The starting design is a 94-residue minibinder modelled against a SpoVT-AbrB domain-containing protein from Actinomycetes. All structures here are computed, and every effect described comes from assessing a predicted interface, with nothing measured.

Target sequence: MTERPTPLFSPPTPQPPPPLTTIDATPKLDDTELLLSTGIVDHSGRAPARKLLHALDWRPGQATTARLRGHAITIGLDPDSPHRIDTRHQVLIPAGLRDLTGIRIGDTVVLLGAPQRQLLIVYPIRALTALLAEPTDRITGLSGSGP

Starting binder sequence: GRIRFRQARSVEISEDAAGATFLILGLDADNKLWVIGHDPPAAEAQEILNQAEDYEFDFDDFPGIDAVINLDPDLDEDDPRVLRVDPEALRRAR

Structure prediction before any mutation:
């Protein structure tokens, strides 16, 4: 008896990711399946990412680099980087980027995997909670995007 | 209003001495991340999500939708201060 339904809406990606060096090609969002996870940043600045790394086919020992993009941090493979995926399938969020985004040890971050783009995206949870700030004084535009 | 999530999580975010914030994070079929504040503790919210068939979420069970954020992985935009709130998606959810 299956008590927990498997999330059938996490369908497999039917096409294998092409090992293509396409520059600046930005595929449409609707063709890319994102995978959602959350994790807590440990005392070394690392976040657990096992499910997402599996979907990205990123393995321990591969080198990663991180970049700031808006309020988020994007992580990609980069053989020239000194930072490597560890055997516990954790990814490093460099201290400089944590300082810039307000991520602290012990914070929850939102992790998104984009397998077709070979990217891991880190959103600081505090950036998301800023959207939940106290109700504004807008009488007509308080929630111009709805309730 | 109702929305179907492909994936969802409930998280507790510790605030200062005032208390904790509880969020439901839902990723819909268009890869938009929905951020929904809720009053029940995260464990209760997670139980609600576990009981939802196919991650279908009925917003009438919660005080409202606080934000809908477009998570565009092509964020090569140079505006680092803007999480893209999608007001059209919020209006449609109502």
């Amino acid at each position: 008896m299956t008590e927990r339904p498997t999330p059938l809406f996490s369908p497999p990606t039917p096409q294998p990711p092409p090992p293509l060096t396409t520059i600046d090609a930005t595929p449409k969002l609707d063709d890319t399946e994102l995978l959602l996870s959350t994790g807590i940043v440990d005392h070394s600045g690392r976040a657990p990412a096992r499910k997402l790394l599996h979907a990205l086919d990123w393995r321990p020992g591969q080198a990663t680099t991180a970049r700031l993009r808006g309020h988020a941090i994007t992580i990609g493979l980069d053989p020239d980087s000194p930072h490597r995926i560890d055997t516990r399938h954790q990814v490093l969020i460099p201290a400089g980027l944590r300082d810039l985004t307000g991520i602290r040890i012990g914070d929850t971050v939102v992790l998104l995997g984009a397998p077709q783009r070979q990217l891991l995206i880190v959103y600081p949870i505090r950036a998301l909670t800023a959207l939940l700030a106290e109700p504004t004084d807008r009488i007509t535009g308080l929630s111009g995007s709805g309730p | 209003g109702r929305i179907r999530f492909r994936q969802a999580r409930s998280v507790e975010i510790s605030e200062d001495a005032a208390g904790a914030t509880f969020l439901i994070l839902g990723l819909d079929a268009d890869n938009k991340l929905w951020v929904i504040g809720h009053d029940p503790p995260a464990a209760e919210a997670q139980e609600i999500l576990n009981q939802a068939e196919d991650y279908e979420f009925d917003f009438d069970d919660f005080p409202g939708i606080d934000a809908v954020i477009n998570l565009d992985p092509d964020l090569d935009e140079d505006d680092p201060r803007v999480l893209r709130v999608d007001p059209e998606a919020l209006r449609r959810a109502r």

The binder's Arg6, Gln7 and Asn31 hydrogen-bond to the target's backbone around Leu34, and Arg6 also forms a salt bridge with target Glu33. The rest of the interface is mostly nonpolar. The binder's Leu27 rests on target Leu34 and Leu36, and its Leu71 on target Leu112 and Tyr123. Binder residues Ile13, Leu23, Val35, Ile69, Leu83 and Val85 cover a helical stretch of the target that includes Ile125, Leu128, Leu131 and Leu132. This design is the first baseline, and each round makes substitutions in the baseline of the moment.

Round 1 puts tyrosine in place of Arg84, and the result is a poorer predicted binder. The arginine, on the sixth strand, has no lasting contact with the target, yet the variant cannot be placed with confidence. The contacts offer no explanation.

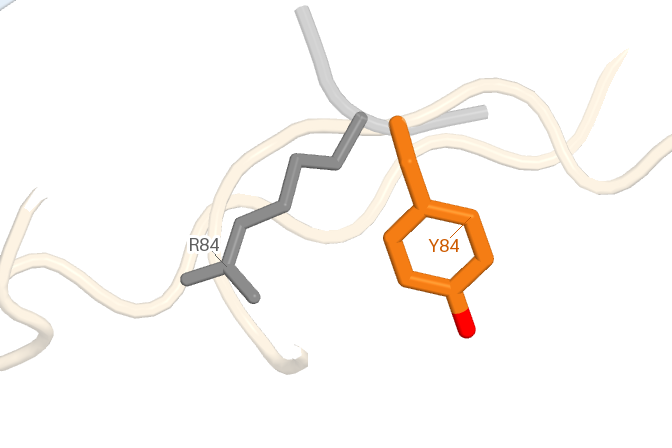
Tyrosine in place of Arg84, overlaid on the baseline pose, with the old side chain gray and the new one orange; target residues, blue in these close-ups, are too distant to appear. Throughout, dashed lines are the polar contacts of just the one model drawn; the text counts only contacts that most of the models share.

Round 2 combines histidine in place of Gln7, alanine in place of Tyr55 and lysine in place of Leu71. This is a much poorer predicted binder, with no reliable pose. Gln7 hydrogen-bonds to the backbone of target Leu34 and Leu36, while Tyr55 is off the interface. Lysine brings a charge to where Leu71 meets target Leu112 and Tyr123, a plausible cost, though no single substitution is isolated.

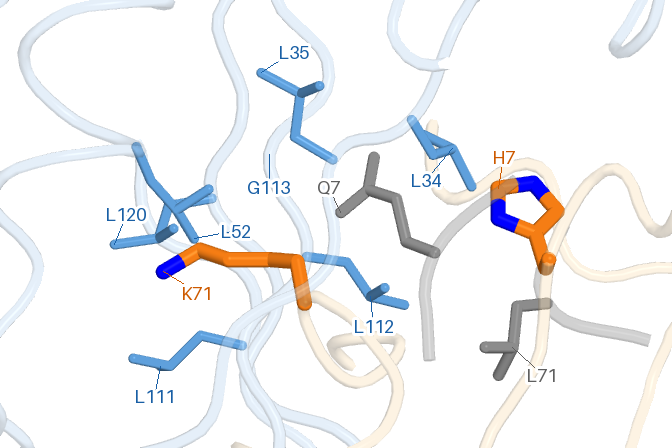
Histidine at 7 and lysine at 71 on the baseline pose, near target Leu34, Leu35 and Leu112.

In round 3, aspartate in place of Asn31, lysine in place of Gly64 and proline in place of Arg81 give a far poorer predicted binder whose position is uncertain. Only Asn31 has steady contacts, hydrogen-bonding to the backbone of target Leu29, Thr32 and Leu34. Aspartate cannot donate hydrogen bonds as the amide does, and proline may also disturb the sixth strand.

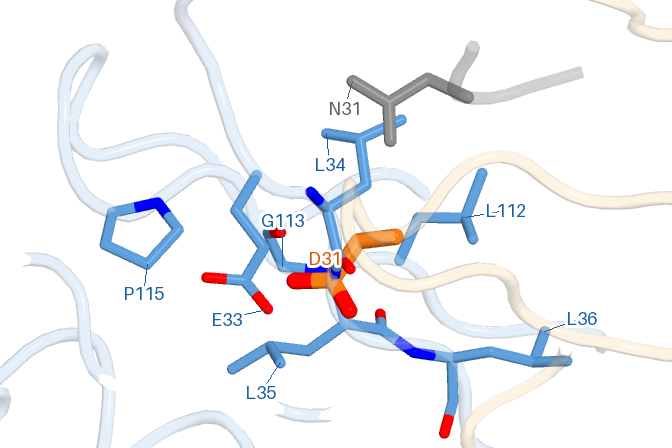
Aspartate in place of Asn31 on the baseline pose, beside target residues Glu33 to Leu36.

Round 4 has isoleucine in place of Val35, methionine in place of Arg81 and histidine in place of Arg94. It is a much poorer predicted binder and finds no convincing pose. Val35 sits against target Leu128 and Leu132, whereas neither arginine holds a contact. An extra carbon may crowd that spot, but the other two substitutions cannot be excluded.

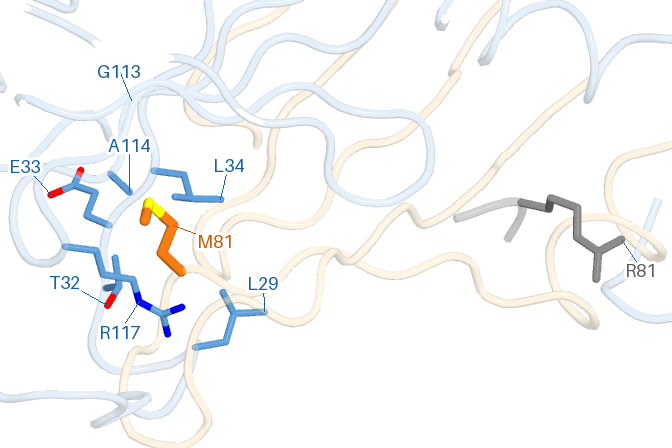
Methionine in place of Arg81 on the baseline pose, with target Glu33, Leu34 and Arg117.

With leucine in place of Arg6, glutamate in place of Pro73 and serine in place of Asp76, round 5 is a poorer predicted binder, and its placement is unreliable. Leucine cannot reproduce the salt bridge from Arg6 to target Glu33, which may account for some of the loss. In the baseline, Pro73 only grazes target Leu29 and Asp76 has no regular partner.

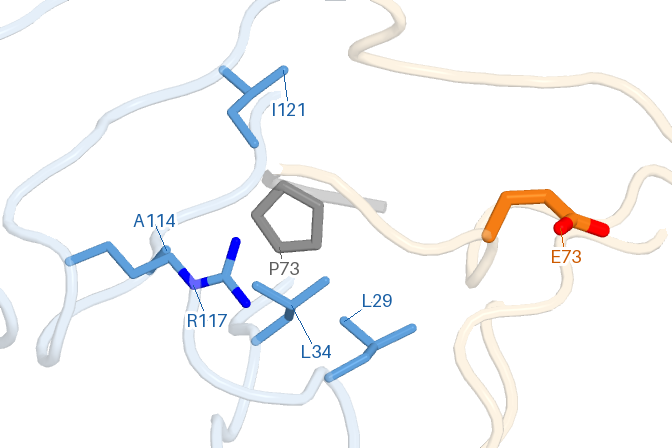
Glutamate in place of Pro73 on the baseline pose, near target Leu29, Leu34 and Arg117.

Round 6 brings tyrosine in place of Gln7, valine in place of Ile65 and serine in place of Asp74, making a far poorer predicted binder with no dependable pose. The two loop residues, Ile65 and Asp74, have little or no contact. As in round 2, a ring replaces the glutamine lying against target Leu35 and Leu36, so bulk at position 7 may be unwelcome.

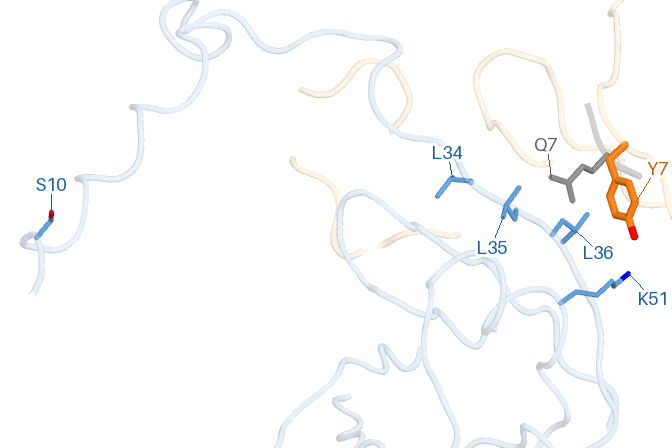
Tyrosine in place of Gln7, with target Leu34, Leu35, Leu36 and Lys51.

Round 7 uses glutamate in place of Ala29, valine in place of Ile48 and tyrosine in place of Arg84. The variant is a better predicted binder and becomes the baseline. It adopts a different pose, in which Tyr84 just brushes target Leu142, while positions 29 and 48 remain out of contact. The same tyrosine alone is unfavorable in round 1, so the gain appears to need one or both of the other substitutions, for reasons the contacts do not reveal.

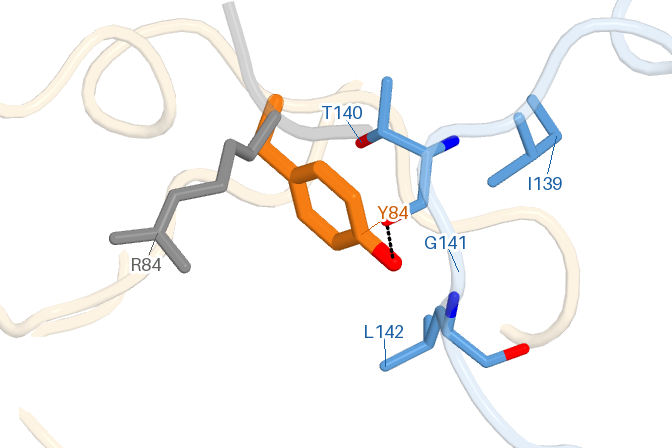
Tyrosine in place of Arg84, with the old binder overlaid on the new pose, near target residues Ile139 to Leu142.

Leucine in place of Ala67, tyrosine in place of Leu83 and tyrosine in place of Arg92 make round 8 a poorer predicted binder. The pose changes. Leu67 reaches target Leu131 as well as the Leu132 that alanine touches, but Tyr83 loses the leucine's contact with target Leu131, and position 92 stays clear of the interface. Added packing at one position evidently does not ensure a gain overall.

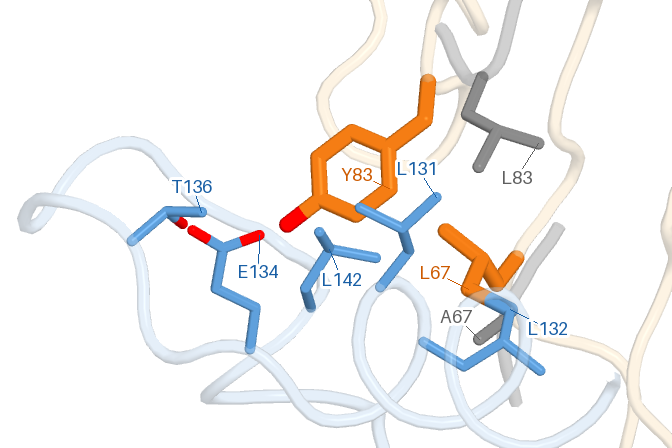
Tyrosine at 83 and leucine at 67, with the old binder on the new pose, beside target Leu131 and Leu132.

Round 9, tryptophan in place of Leu25, is a much poorer predicted binder. Leu25, on the second strand, rests against target Val110, and the variant has no trustworthy pose. This substitution stands alone, so the loss belongs to it. The large indole ring probably does not fit a space suited to leucine.

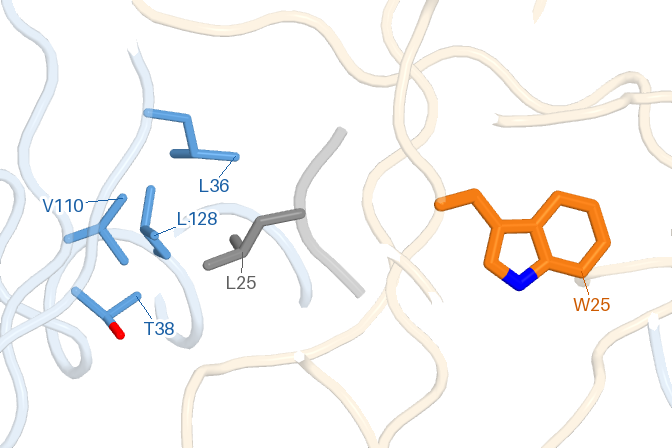
Tryptophan in place of Leu25 on the baseline pose, among target Leu36, Thr38, Val110 and Leu128.

Round 10 sets glutamine in place of Glu56, methionine in place of Ile69 and isoleucine in place of Tyr84. A far poorer predicted binder results, without a settled pose. Ile69 is the most engaged of the three, lying on target Leu131 and Leu132. Flexible, unbranched methionine may suit that surface less well, although the round also removes Tyr84 and its light touch on target Leu142.

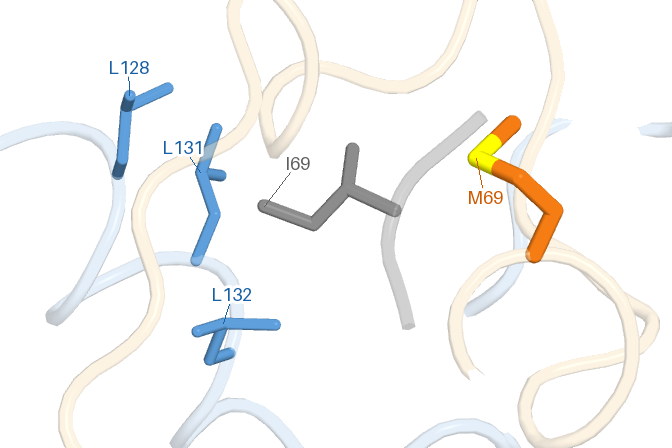
Methionine in place of Ile69 on the baseline pose, facing target Leu128, Leu131 and Leu132.

Round 11 carries aspartate in place of Glu15, isoleucine in place of Val68 and lysine in place of Arg91, and is about as good a predicted binder as the baseline, which stays. All three substitutions are conservative. Asp15 keeps the salt bridge to target Arg126, Ile68 still skims target Leu132, and position 91 remains free. The pose shifts, and the binder's Arg9 loses its hydrogen bond to the backbone of target Leu36.

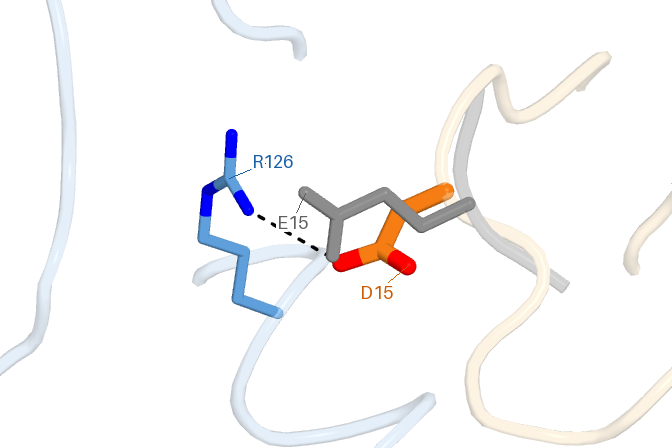
Aspartate in place of Glu15, with the old binder on the new pose, next to target Arg126.

For round 12, tyrosine in place of Glu15, leucine in place of Lys32 and phenylalanine in place of Ala67 yield a much poorer predicted binder that cannot be positioned reliably. Tyrosine lacks the charge that pairs with target Arg126, and phenylalanine adds a ring where alanine meets target Leu132. Either could matter, while Lys32 has no steady contact to lose.

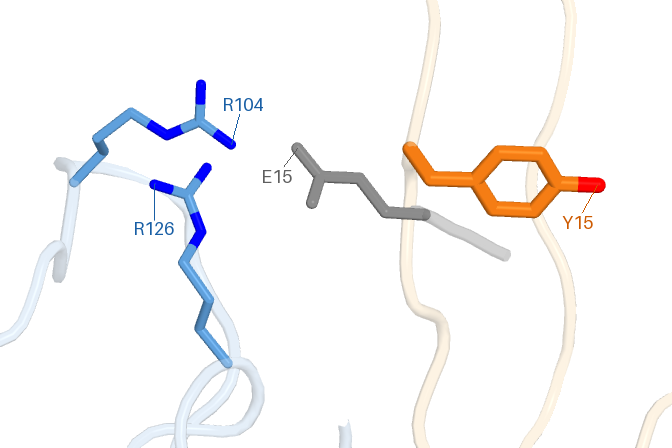
Tyrosine in place of Glu15 on the baseline pose, with target Arg104 and Arg126.

Round 13 places glutamine in place of Leu27, glutamate in place of Asp60 and serine in place of Asp86. It is a far poorer predicted binder, with the pose left in doubt. Neither aspartate engages the target, but Leu27 nestles among target Leu34, Leu35, Leu36 and Leu112. A polar amide in that greasy cluster is the likeliest cause.

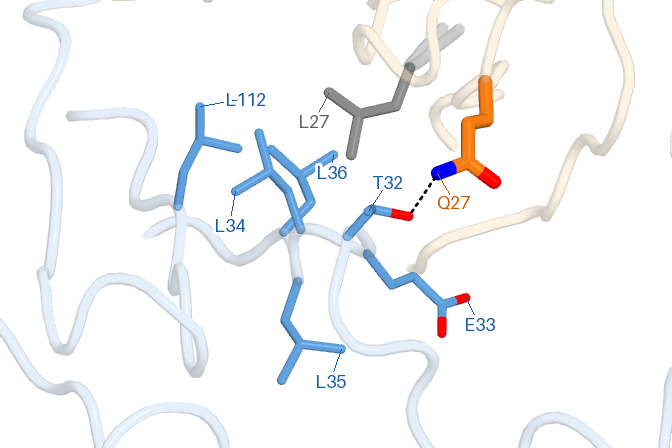
Glutamine in place of Leu27, among target Leu34, Leu35, Leu36 and Leu112.

Arginine in place of Ala93 makes round 14 a better predicted binder, and it is carried forward. Neither side chain, next to the binder's C-terminus, holds a target contact. The pose shifts, however, bringing the binder's Pro73 against target Leu112 and its Tyr84 against target Glu134. The benefit seems indirect, and how the arginine produces it is unclear.

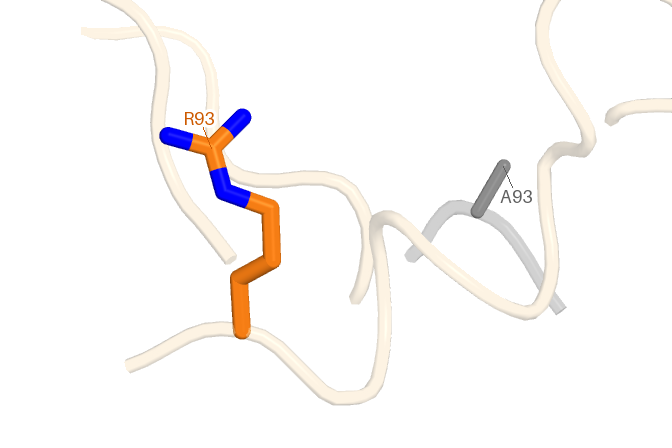
Arginine in place of Ala93, with the old binder on the new pose and no target residue near enough to show.

Round 15 introduces serine in place of Gln7, leucine in place of Pro73 and alanine in place of Glu77. This better predicted binder becomes the baseline. Ser7 gives up the glutamine's hydrogen bonds and only grazes target Leu36, so those bonds appear dispensable. Leu73 keeps proline's contact with target Tyr123 and trades target Leu112 for Leu34, while the backbone of Ala77 gains a hydrogen bond to target Arg69. In the shifted pose, the binder's Asp78 also forms a salt bridge with that arginine, and its Leu71 leaves target Tyr123. Closer engagement of this binder loop may explain the gain, though the substitutions cannot be credited separately.

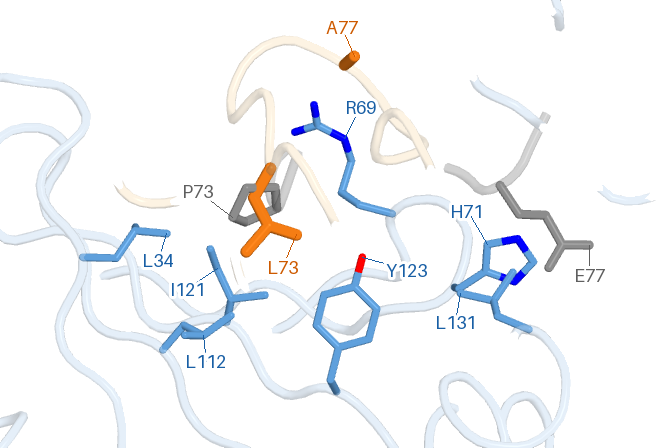
Leucine at 73 and alanine at 77, with target Leu34, Arg69, Leu112 and Tyr123.

In round 16, aspartate in place of Ser7, histidine in place of Ser14 and histidine in place of Arg81 produce a much poorer predicted binder. Asp7 gains a salt bridge to target Lys51, His14 makes no contact, and His81 loses the arginine's faint touch on target Thr140. The pose shifts and two salt bridges break, from binder Arg6 to target Glu33 and from binder Asp78 to target Arg69. The new charge pair apparently does not make up for them.

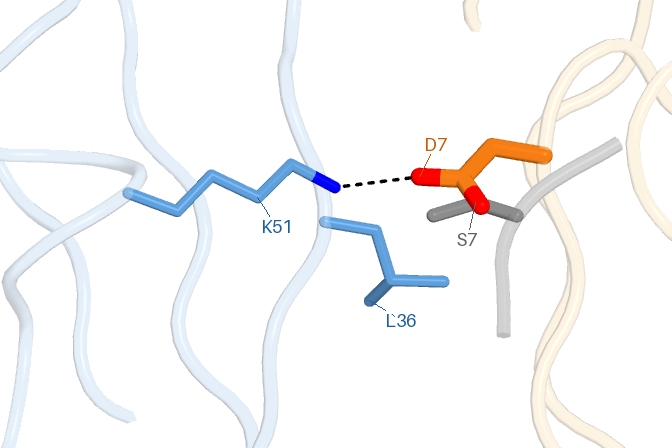
Aspartate in place of Ser7, with target Leu36 and Lys51.

Round 17, valine in place of Leu83, is neither a better nor a poorer predicted binder to any clear degree, and the baseline stands. In this baseline Leu83 no longer holds a contact with the target, nor does valine, which probably explains why the smaller side chain is tolerated.

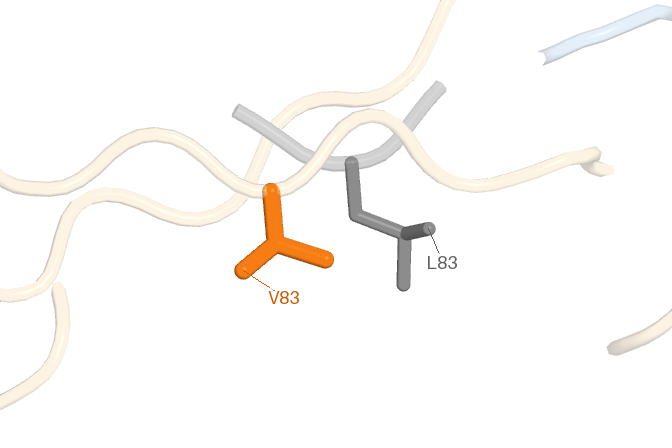
Valine in place of Leu83, with no target residue within drawing range.

Round 18 has tyrosine in place of Ala18, methionine in place of Ile69 and alanine in place of Leu75. The variant is a far poorer predicted binder and lacks a credible pose. Ala18 lightly touches target Leu132 and Ala133, where tyrosine may be too large. Methionine again replaces the isoleucine on target Leu131 and Leu132, and alanine removes the side chain with which Leu75 rests on target Arg117 and Ile121. Any of these could contribute.

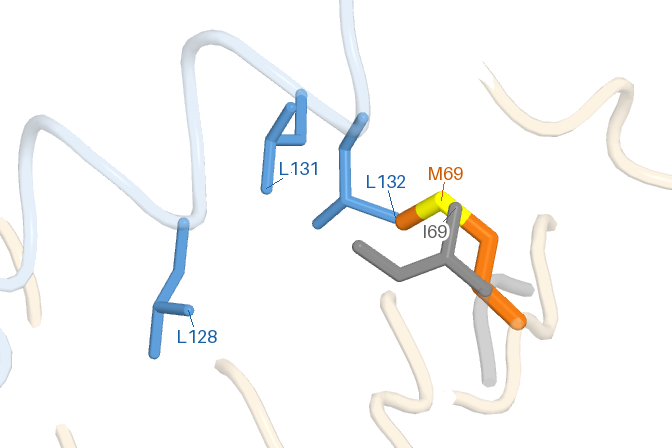
Methionine in place of Ile69 on the baseline pose, beside target Leu128, Leu131 and Leu132.

The best design overall is the one from round 15, a far better predicted binder than the start, with a confidently modelled interface. It carries Glu29, Val48 and Tyr84 from round 7, Arg93 from round 14, and Ser7, Leu73 and Ala77 from round 15.

Final binder sequence: GRIRFRSARSVEISEDAAGATFLILGLDEDNKLWVIGHDPPAAEAQEVLNQAEDYEFDFDDFPGIDAVINLDLDLDADDPRVLYVDPEALRRRR

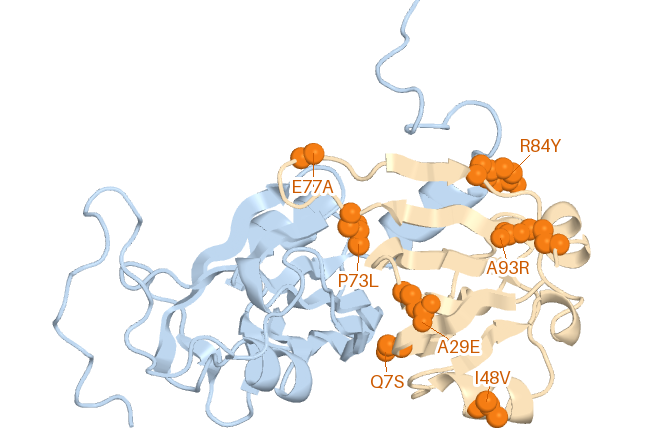
The final complex, with the target pale blue, the binder pale orange and side chains that differ from the start as orange spheres.

Against this target, the predictions favor a broad nonpolar face built from modest aliphatic side chains. Binder Leu27 and Leu33 meet the target's Leu34 to Leu36 segment, Leu25 meets target Val110, and Leu73 meets target Leu34 and Tyr123. Binder Val11, Ile13, Leu23, Val35, Ala67, Ile69 and Val82 cover the target's helical surface from Ile125 to Leu132.

The favored polar contacts lie in two groups. In one, binder Arg6 pairs with target Glu33, and Arg6, Arg9 and Asn31 hydrogen-bond to the target backbone at Leu34 or Leu36. In the other, acidic residues at binder positions 76 and 78 pair with target Arg117 and Arg69, while Leu75 packs alongside on target Arg117 and Ile121.

The clearest thing to avoid is tryptophan at binder position 25. With less certainty, since they come from combined substitutions, the predictions also disfavor a polar residue at 27, methionine at 69, a ring or an acid at 7, and loss of the arginine at 6 or the amide at 31. Positions outside the interface deserve care too, because substitutions there can move the modelled pose and change predicted binding in either direction.